Engineer: This site on bacterial L-fucose mutarotase mixes nonpolar side chains with charged groups and exposed backbone. How does a nanobody cover the greasy parts while satisfying the polar ones?

The target: MPRLYYALDLRDDPAAIAEYEDWHRPGVVWPEVVASIRAAGIEDMEIFRTGNRLVMMVQVPDGYDAGSRRAADADNPRVQAWEGLMDRYQQRLPWARPGEKWVPMRGIFSLKEALAGSGTTPRSGGADG

The starting nanobody: QVQLVESGGGLVQTGDSLRLSCAASGRTFIIAAMGWFRQAPGKERELVAAISWSDGSTYYADFAKGRFTISRDNAKNMLYLRMSSLKPEDTAVYYCAAFITFLGMQLSPSADYWGQGTQVTVSS

Computed backbone of the complex, before any changes:
């Protein structure tokens, strides 16, 4: 089950950072957002913070086809409202493409591949963006 | 469901200008960004320029900087590419592309919707 990793910044304002974390606590995050993540076929999702930098892990099934699953969520006004709320706290990375918030991270090391000791079974973990 | 239709391609001479248009229809509300890609014969499709649908921020490939201008008209759901100082190496099929995101993530490695392409041929 592949894991995808993304980076994003928050505005470097301690009060804004605290509010952002508050919005993601259990019982505070909107149930429609959680339901939408599940309906998109995502198996797990975690967000980590250090300073104003976020890292998000998204776990998806083998052979996941995101393009076919997302049309219904585009019509959900609660999910869109959530994205608008998040925009108040988030700061785009300098290298983010237009329209991109969460920037995919490239895997640069895999212990499993290193322990395999060869290029005969080549596959790095993580997303190639 | 978003449909993209390009127009404005054609045969021009070195140094000419040309404006490409792309009409987006369907559920265009879901678009986070749009862009232009090009593909010359025997080469991989490459990004030319992109523009955010919400705030209008732009990106240009190095070969396009100073010569090409991407713009949008959100009210009409139109994307434009004005190309000036055209060179024979700009000869390619130009594709309009749309990117959608889920909770701010692009889960697919490429654009989500594509037009059928418009040919631009620049003679020497």
């Amino acid at each position: 089950m592949p894991r995808l990793y993304y980076a994003l910044d928050l505005r470097d304002d301690p009060a804004a950072i605290a509010e952002y974390e508050d919005w993601h606590r259990p019982g505070v995050v909107w149930p429609e957002v959680v339901a939408s993540i599940r309906a998109a076929g995502i198996e797990d999702m975690e967000i980590f913070r250090t300073g104003n930098r976020l890292v998000m892990m998204v776990q998806v099934p083998d052979g996941y086809d995101a393009g076919s699953r997302r049309a219904a969520d585009a019509d959900n006004p609660r999910v869109q409202a959530w994205e608008g709320l998040m925009d108040r706290y988030q700061q785009r990375l300098p290298w983010a493409r237009p329209g991109e918030k969460w920037v995919p991270m490239r895997g640069i090391f895999s212990l499993k591949e290193a322990l395999a000791g060869s290029g005969t079974t080549p596959r790095s973990g993580g997303a190639d963006g | 469901q978003v449909q993209l239709v390009e127009s404005g391609g054609g045969l021009v001479q070195t140094g000419d200008s040309l404006r490409l248009s792309c009409a987006a229809s369907g559920r265009t509300f879901i678009i986070a960004a749009m862009g232009w890609f090009r593909q010359a014969p025997g080469k991989e499709r490459e990004l030319v320029a992109a523009i955010s649908w919400s705030d209008g921020s732009t990106y240009y490939a190095d070969f396009a900087k100073g010569r090409f201008t991407i713009s949008r008209d959100n009210a009409k759901n139109m994307l434009y590419l004005r190309m000036s100082s055209l060179k024979p190496e700009d000869t390619a099929v130009y594709y309009c592309a749309a990117f959608i995101t889920f909770l701010g993530m692009q889960l697919s490695p490429s654009a989500d919707y594509w037009g059928q392409g418009t040919q631009v041929t620049v003679s020497s």

Analyst: At the start, its CDR3 loop reaches the target's helices and strands, while CDR1 and CDR2 meet a loop at target Pro98. Numbering is sequential along each chain, not an antibody scheme. All structures and binding effects here are inferred by computation, not observed.

Engineer: The first round pairs p.Phe102Tyr with p.Leu107Tyr in CDR3. What happens?

Analyst: The pair is predicted to strengthen binding and becomes the baseline. Binder Phe102 lay against target Ser36, Ile37 and Ala40. Tyr102 keeps an aromatic ring there and adds hydrogen bonds to Ser36 and the backbone of Ser36 and Ile37. Binder Tyr107 retains leucine's contact with target Ala66 and also reaches Arg70. Either replacement could be responsible.

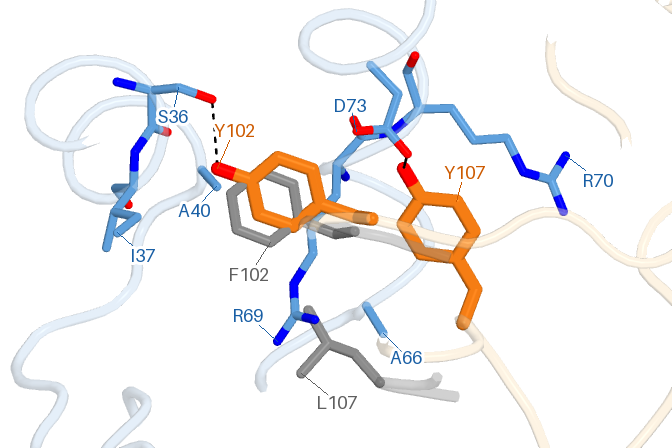
Replacements p.Phe102Tyr and p.Leu107Tyr near target Ser36, Ile37, Ala66 and Arg70, with old side chains gray, new ones orange and target residues blue. Here and below, any dashes link polar atoms that lie close in one sampled model; some don't hold up in repeat predictions, and the text doesn't count them.

Engineer: What about p.Met105Ile, also in CDR3?

Analyst: It is far superior by the score and is carried forward. Both side chains touch target Tyr6, Met56 and Trp102, so the partners alone don't explain it. Branched, less flexible isoleucine may fit this hydrophobic patch at a lower ordering cost. Elsewhere, binder Phe29 gains contact with target Asp75 and Pro77.

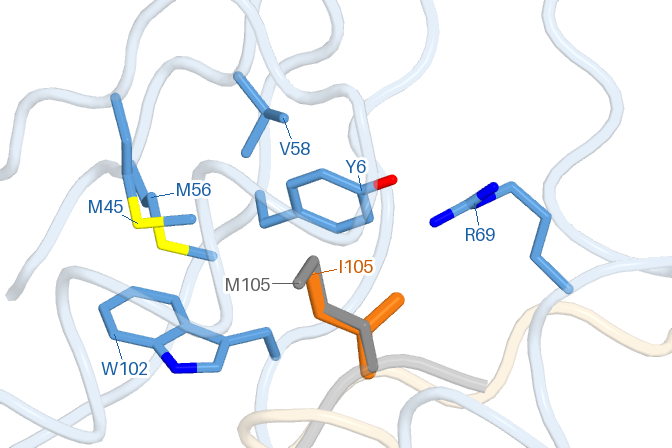
Replacement p.Met105Ile with target Tyr6, Met56 and Trp102.

Engineer: And p.Ile100Tyr, earlier in that loop?

Analyst: The predicted effect is strongly negative. Binder Ile100 rests against Arg70 and Ala71 on a target helix, whereas the tyrosine variant cannot be placed reliably. The ring may be too bulky there.

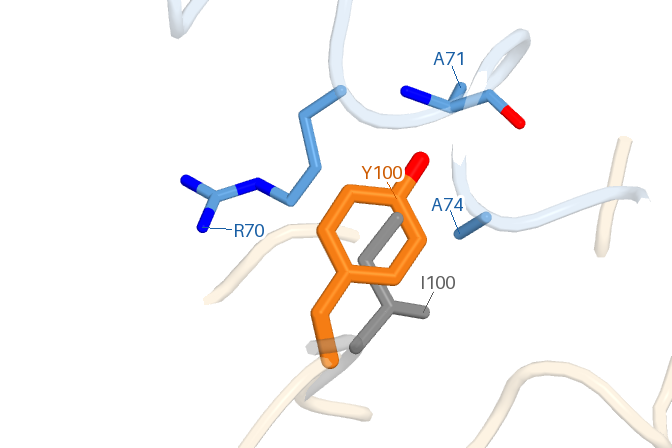
Replacement p.Ile100Tyr, overlaid on the earlier pose, with target Arg70, Ala71 and Ala74.

Engineer: How does p.Ala33Gln fare in CDR1?

Analyst: It is expected to hurt badly. Binder Ala33 touches target Pro98, while glutamine instead hydrogen-bonds to the backbone of Gly99. Binder Gly104 meanwhile loses its backbone bond to target Lys101. The longer side chain may gain its bond by disturbing the fit nearby.

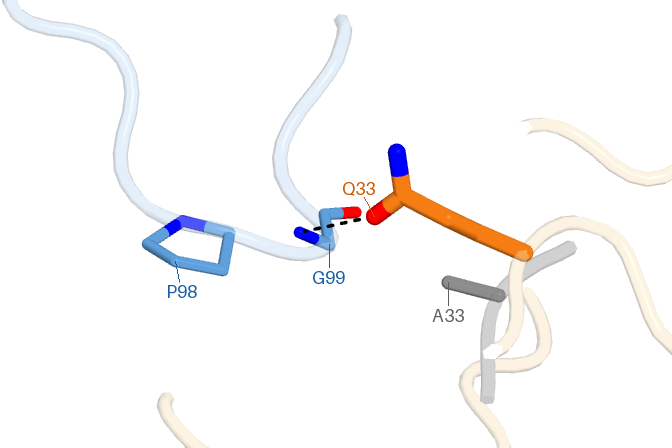
Replacement p.Ala33Gln with target Pro98 and Gly99.

Engineer: What does p.Gly104Asn do in CDR3?

Analyst: It is predicted to weaken binding sharply. The backbone of binder Gly104 hydrogen-bonds to target Glu83 and to the backbone of Lys101 and Trp102. With asparagine, no dependable arrangement emerges. Such a close approach may leave no room for a side chain.

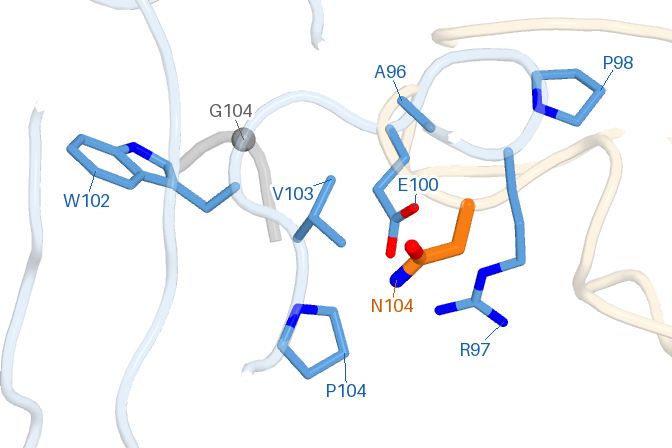
Replacement p.Gly104Asn, overlaid on the earlier pose, with target Arg97, Glu100 and Trp102.

Engineer: Next is p.Tyr107Asp. What is the result?

Analyst: By the score, it is far inferior. Binder Tyr107 covers target Ala66 and Arg70, and the aspartate variant's position is uncertain. Although a carboxylate could in principle pair with arginine, this spot seems to favor a larger, uncharged surface.

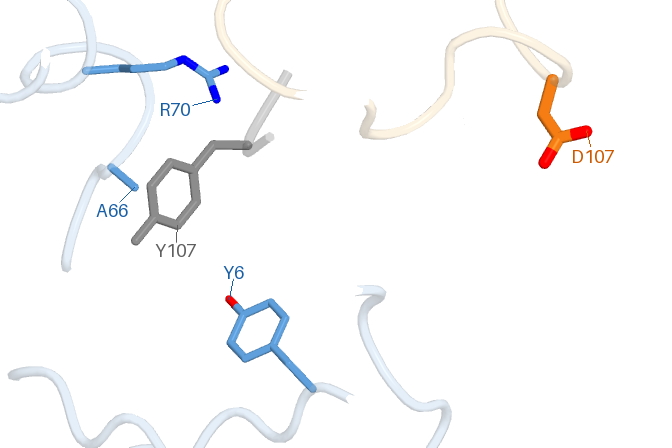
Replacement p.Tyr107Asp, overlaid on the earlier pose, with target Tyr6, Ala66 and Arg70.

Engineer: What comes of p.Ala32Met in CDR1?

Analyst: The predicted effect is negative, and large. Binder Ala32 sits against target Gly99, and methionine yields no trustworthy model of the complex. A methyl group lying against glycine probably has little space to grow.

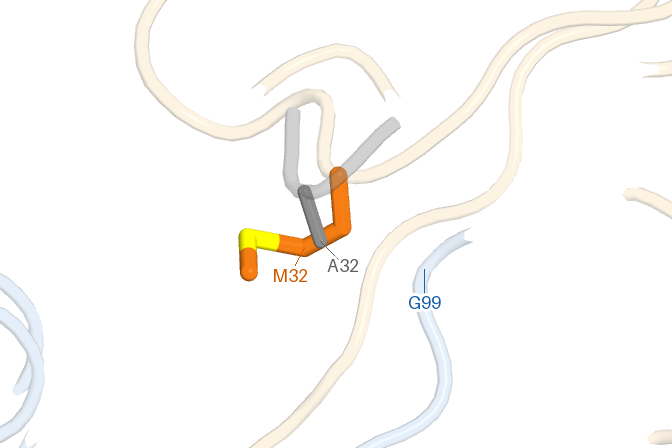
Replacement p.Ala32Met with target Gly99.

Engineer: And p.Gln106Arg in CDR3?

Analyst: That is expected to help, and it joins the baseline. Like glutamine, binder Arg106 lies along target Arg97 and bonds to it through its own backbone. It adds contact with target Glu100 and a hydrogen bond to the backbone of Pro98. These gains apparently outweigh bringing a positive charge close to Arg97.

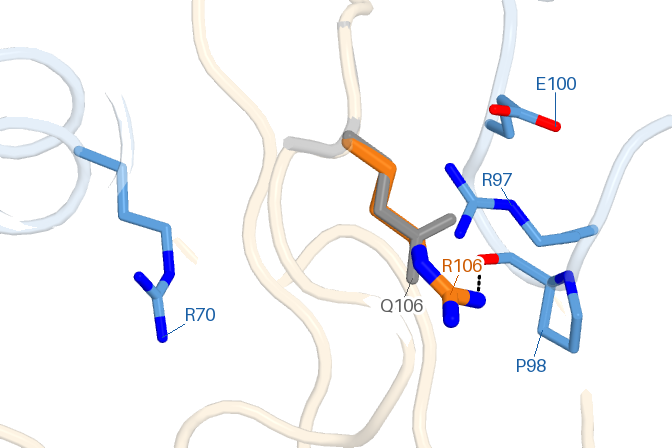
Replacement p.Gln106Arg with target Arg97, Pro98 and Glu100.

Engineer: What if p.Tyr102Phe comes with p.Arg106Leu?

Analyst: Together they are predicted to weaken binding greatly. Binder Phe102 stays beside target Ser36 and Ala40 but lacks tyrosine's hydrogen bonds. Binder Leu106 still touches target Arg97 and Glu100, without the bonds to Arg97 and Pro98. Both positions lose polar links, so the cost can't be assigned to one.

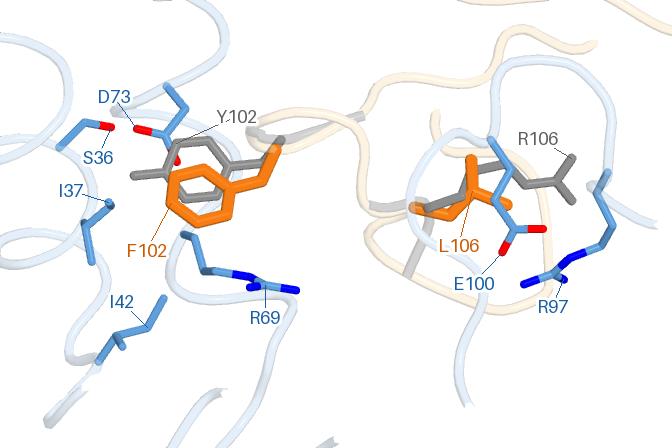
Replacements p.Tyr102Phe and p.Arg106Leu with target Ser36, Ile37, Arg97 and Glu100.

Engineer: How about p.Ala33Ser in CDR1 with p.Ser52Met in CDR2?

Analyst: This pair is much inferior by the score. Binder Ser33 gives up alanine's contact with target Pro98 and only grazes Gly99. Binder Ser52 hydrogen-bonds to target Arg92 and the Gly99 backbone, whereas methionine merely leans on them and on Lys101. The salt bridge from binder Asp55 to Arg92 also disappears. Either replacement might unsettle this polar edge.

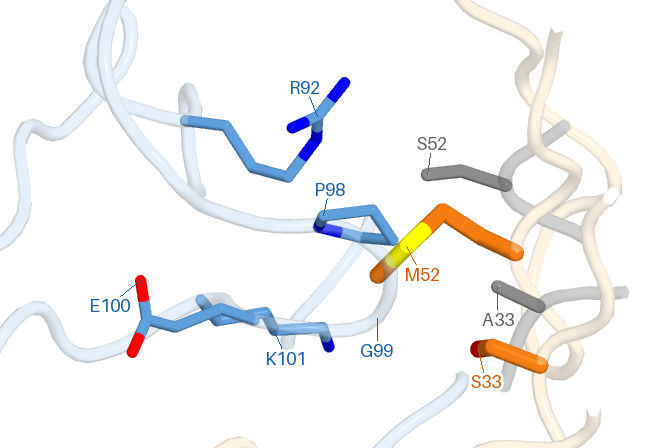
Replacements p.Ser52Met and p.Ala33Ser with target Arg92, Pro98, Gly99 and Lys101.

Engineer: What is the outlook for p.Ile105Tyr?

Analyst: It is expected to hurt severely. Binder Ile105 nestles among target Tyr6, Met56 and Trp102, but with tyrosine the modelled placement becomes unreliable. A patch that accepts methionine and favors isoleucine may not accommodate a broad ring with a polar tip.

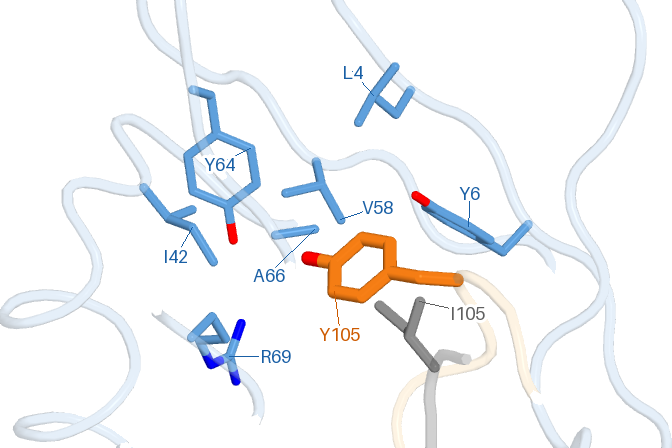
Replacement p.Ile105Tyr with target Tyr6, Ile42, Val58 and Tyr64.

Engineer: And p.Tyr102Phe combined with p.Ile105Leu?

Analyst: The predicted effect is heavily negative. Binder Phe102 again forfeits the hydrogen bonds to target Ser36 and Ile37. Binder Leu105 keeps isoleucine's partners, though backbone bonds from binder Thr101 to target Gln80 and from binder Arg106 to target Arg97 vanish. The missing hydroxyl is a recurring suspect, but leucine's different shape could also matter.

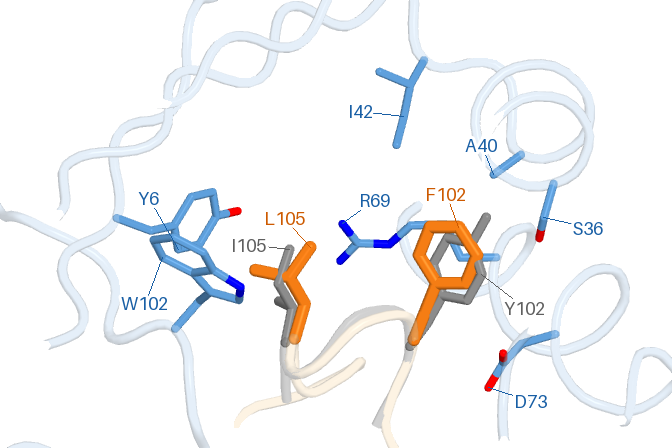
Replacements p.Tyr102Phe and p.Ile105Leu with target Tyr6, Ser36, Ala40 and Trp102.

Engineer: Where does p.Ala50Met in CDR2 stand?

Analyst: It is inferior by the score. Alanine and methionine both touch target Pro98, but nearby binder Ser52 loses its hydrogen bonds to target Arg92 and Gly99. The extra bulk plausibly shifts how the target loop sits.

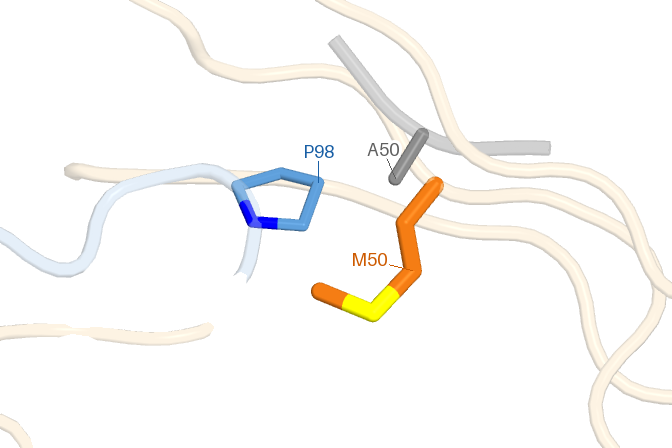
Replacement p.Ala50Met with target Pro98.

Engineer: What follows from p.Ile30Leu in CDR1 with p.Arg106Tyr?

Analyst: Binding is predicted to weaken substantially. Binder residue 30 moves from target Asp75 to Ala74, and neighboring Phe29 loses target Asp75 and Pro77. Binder Tyr106 keeps the bond to the target's Pro98 backbone but drops the one to Arg97. The like-charge pairing is gone, yet that does not rescue the combination, and the two effects can't be separated.

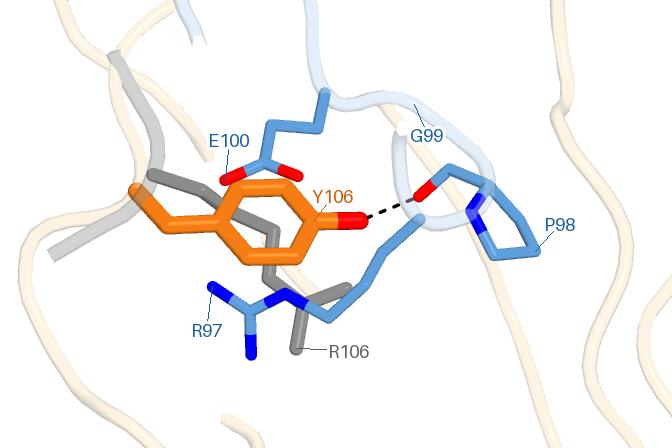
Replacement p.Arg106Tyr with target Arg97, Pro98, Gly99 and Glu100.

Engineer: What does p.Tyr102His bring?

Analyst: It is expected to hurt a great deal. Binder Tyr102 combines hydrogen bonds at target Ser36 and Ile37 with contacts to Ala40, Asp73 and Val79, while the histidine variant finds no convincing placement. Histidine can hydrogen-bond too, but it may be too short and polar for both jobs.

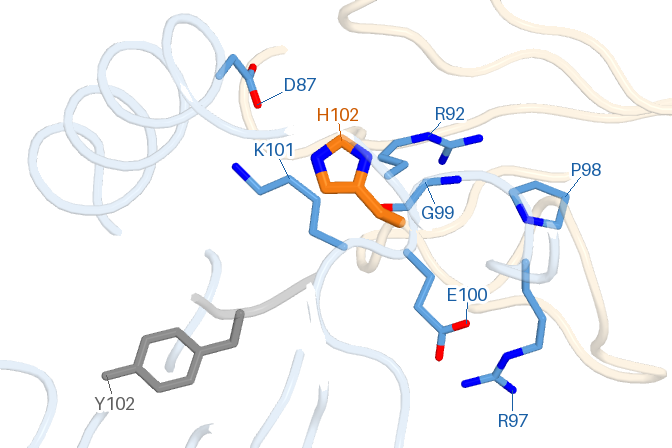
Replacement p.Tyr102His, overlaid on the earlier pose, with target Asp87, Arg92 and Arg97.

Engineer: And p.Gly104Tyr?

Analyst: Its predicted effect is strongly negative. The complex can't be modelled with confidence, leaving no support for the bonds that binder Gly104 makes to target Glu83, Lys101 and Trp102. Since asparagine fares similarly, the likely requirement is glycine's small size or backbone freedom.

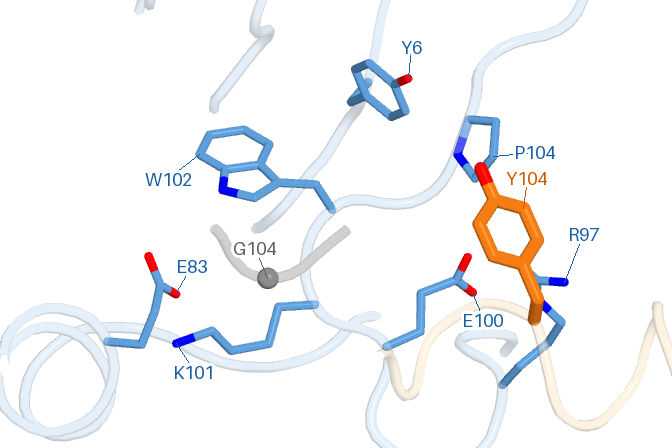
Replacement p.Gly104Tyr, overlaid on the earlier pose, with target Glu83, Lys101 and Trp102.

Engineer: Which design comes out best overall?

Analyst: The baseline carrying p.Phe102Tyr, p.Met105Ile, p.Gln106Arg and p.Leu107Tyr. It is far superior to the start by the score, and its interface is predicted with confidence.

Its sequence: QVQLVESGGGLVQTGDSLRLSCAASGRTFIIAAMGWFRQAPGKERELVAAISWSDGSTYYADFAKGRFTISRDNAKNMLYLRMSSLKPEDTAVYYCAAFITYLGIRYSPSADYWGQGTQVTVSS

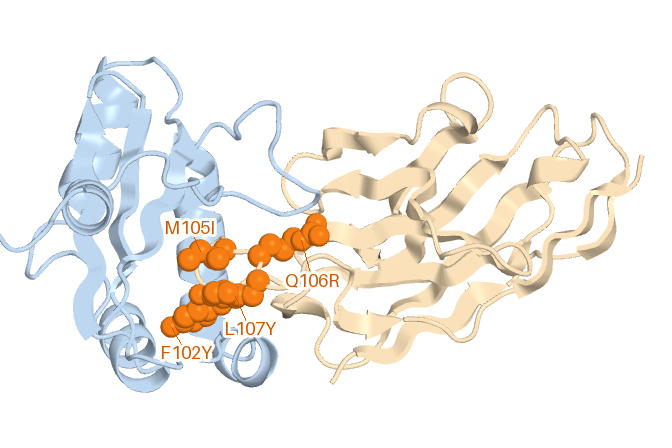
The whole final complex, with the target pale blue, the binder pale orange and side chains that differ from the start as orange spheres.

Engineer: So what does this target want from a binder?

Analyst: The predictions favor an interface carried by CDR3. Binder position 102 suits tyrosine, with a ring for packing and a hydroxyl for the target helix at Ser36 and Ile37. Position 104 suits glycine, which permits backbone pairing, and 105 suits isoleucine against target Tyr6, Met56 and Trp102. Arginine at 106 bonds to the target loop at Arg97 and Pro98, while binder Ile100 and Tyr107 lie against target Arg70.

Around target Pro98 and Gly99, they favor small binder residues: alanine at 32, 33 and 50, and probably serine at 52. They argue against added bulk at those alanines, a side chain at 104, tyrosine at 100 or 105, histidine at 102 and aspartate at 107. A new hydrogen bond appears worthwhile only when the surrounding fit survives.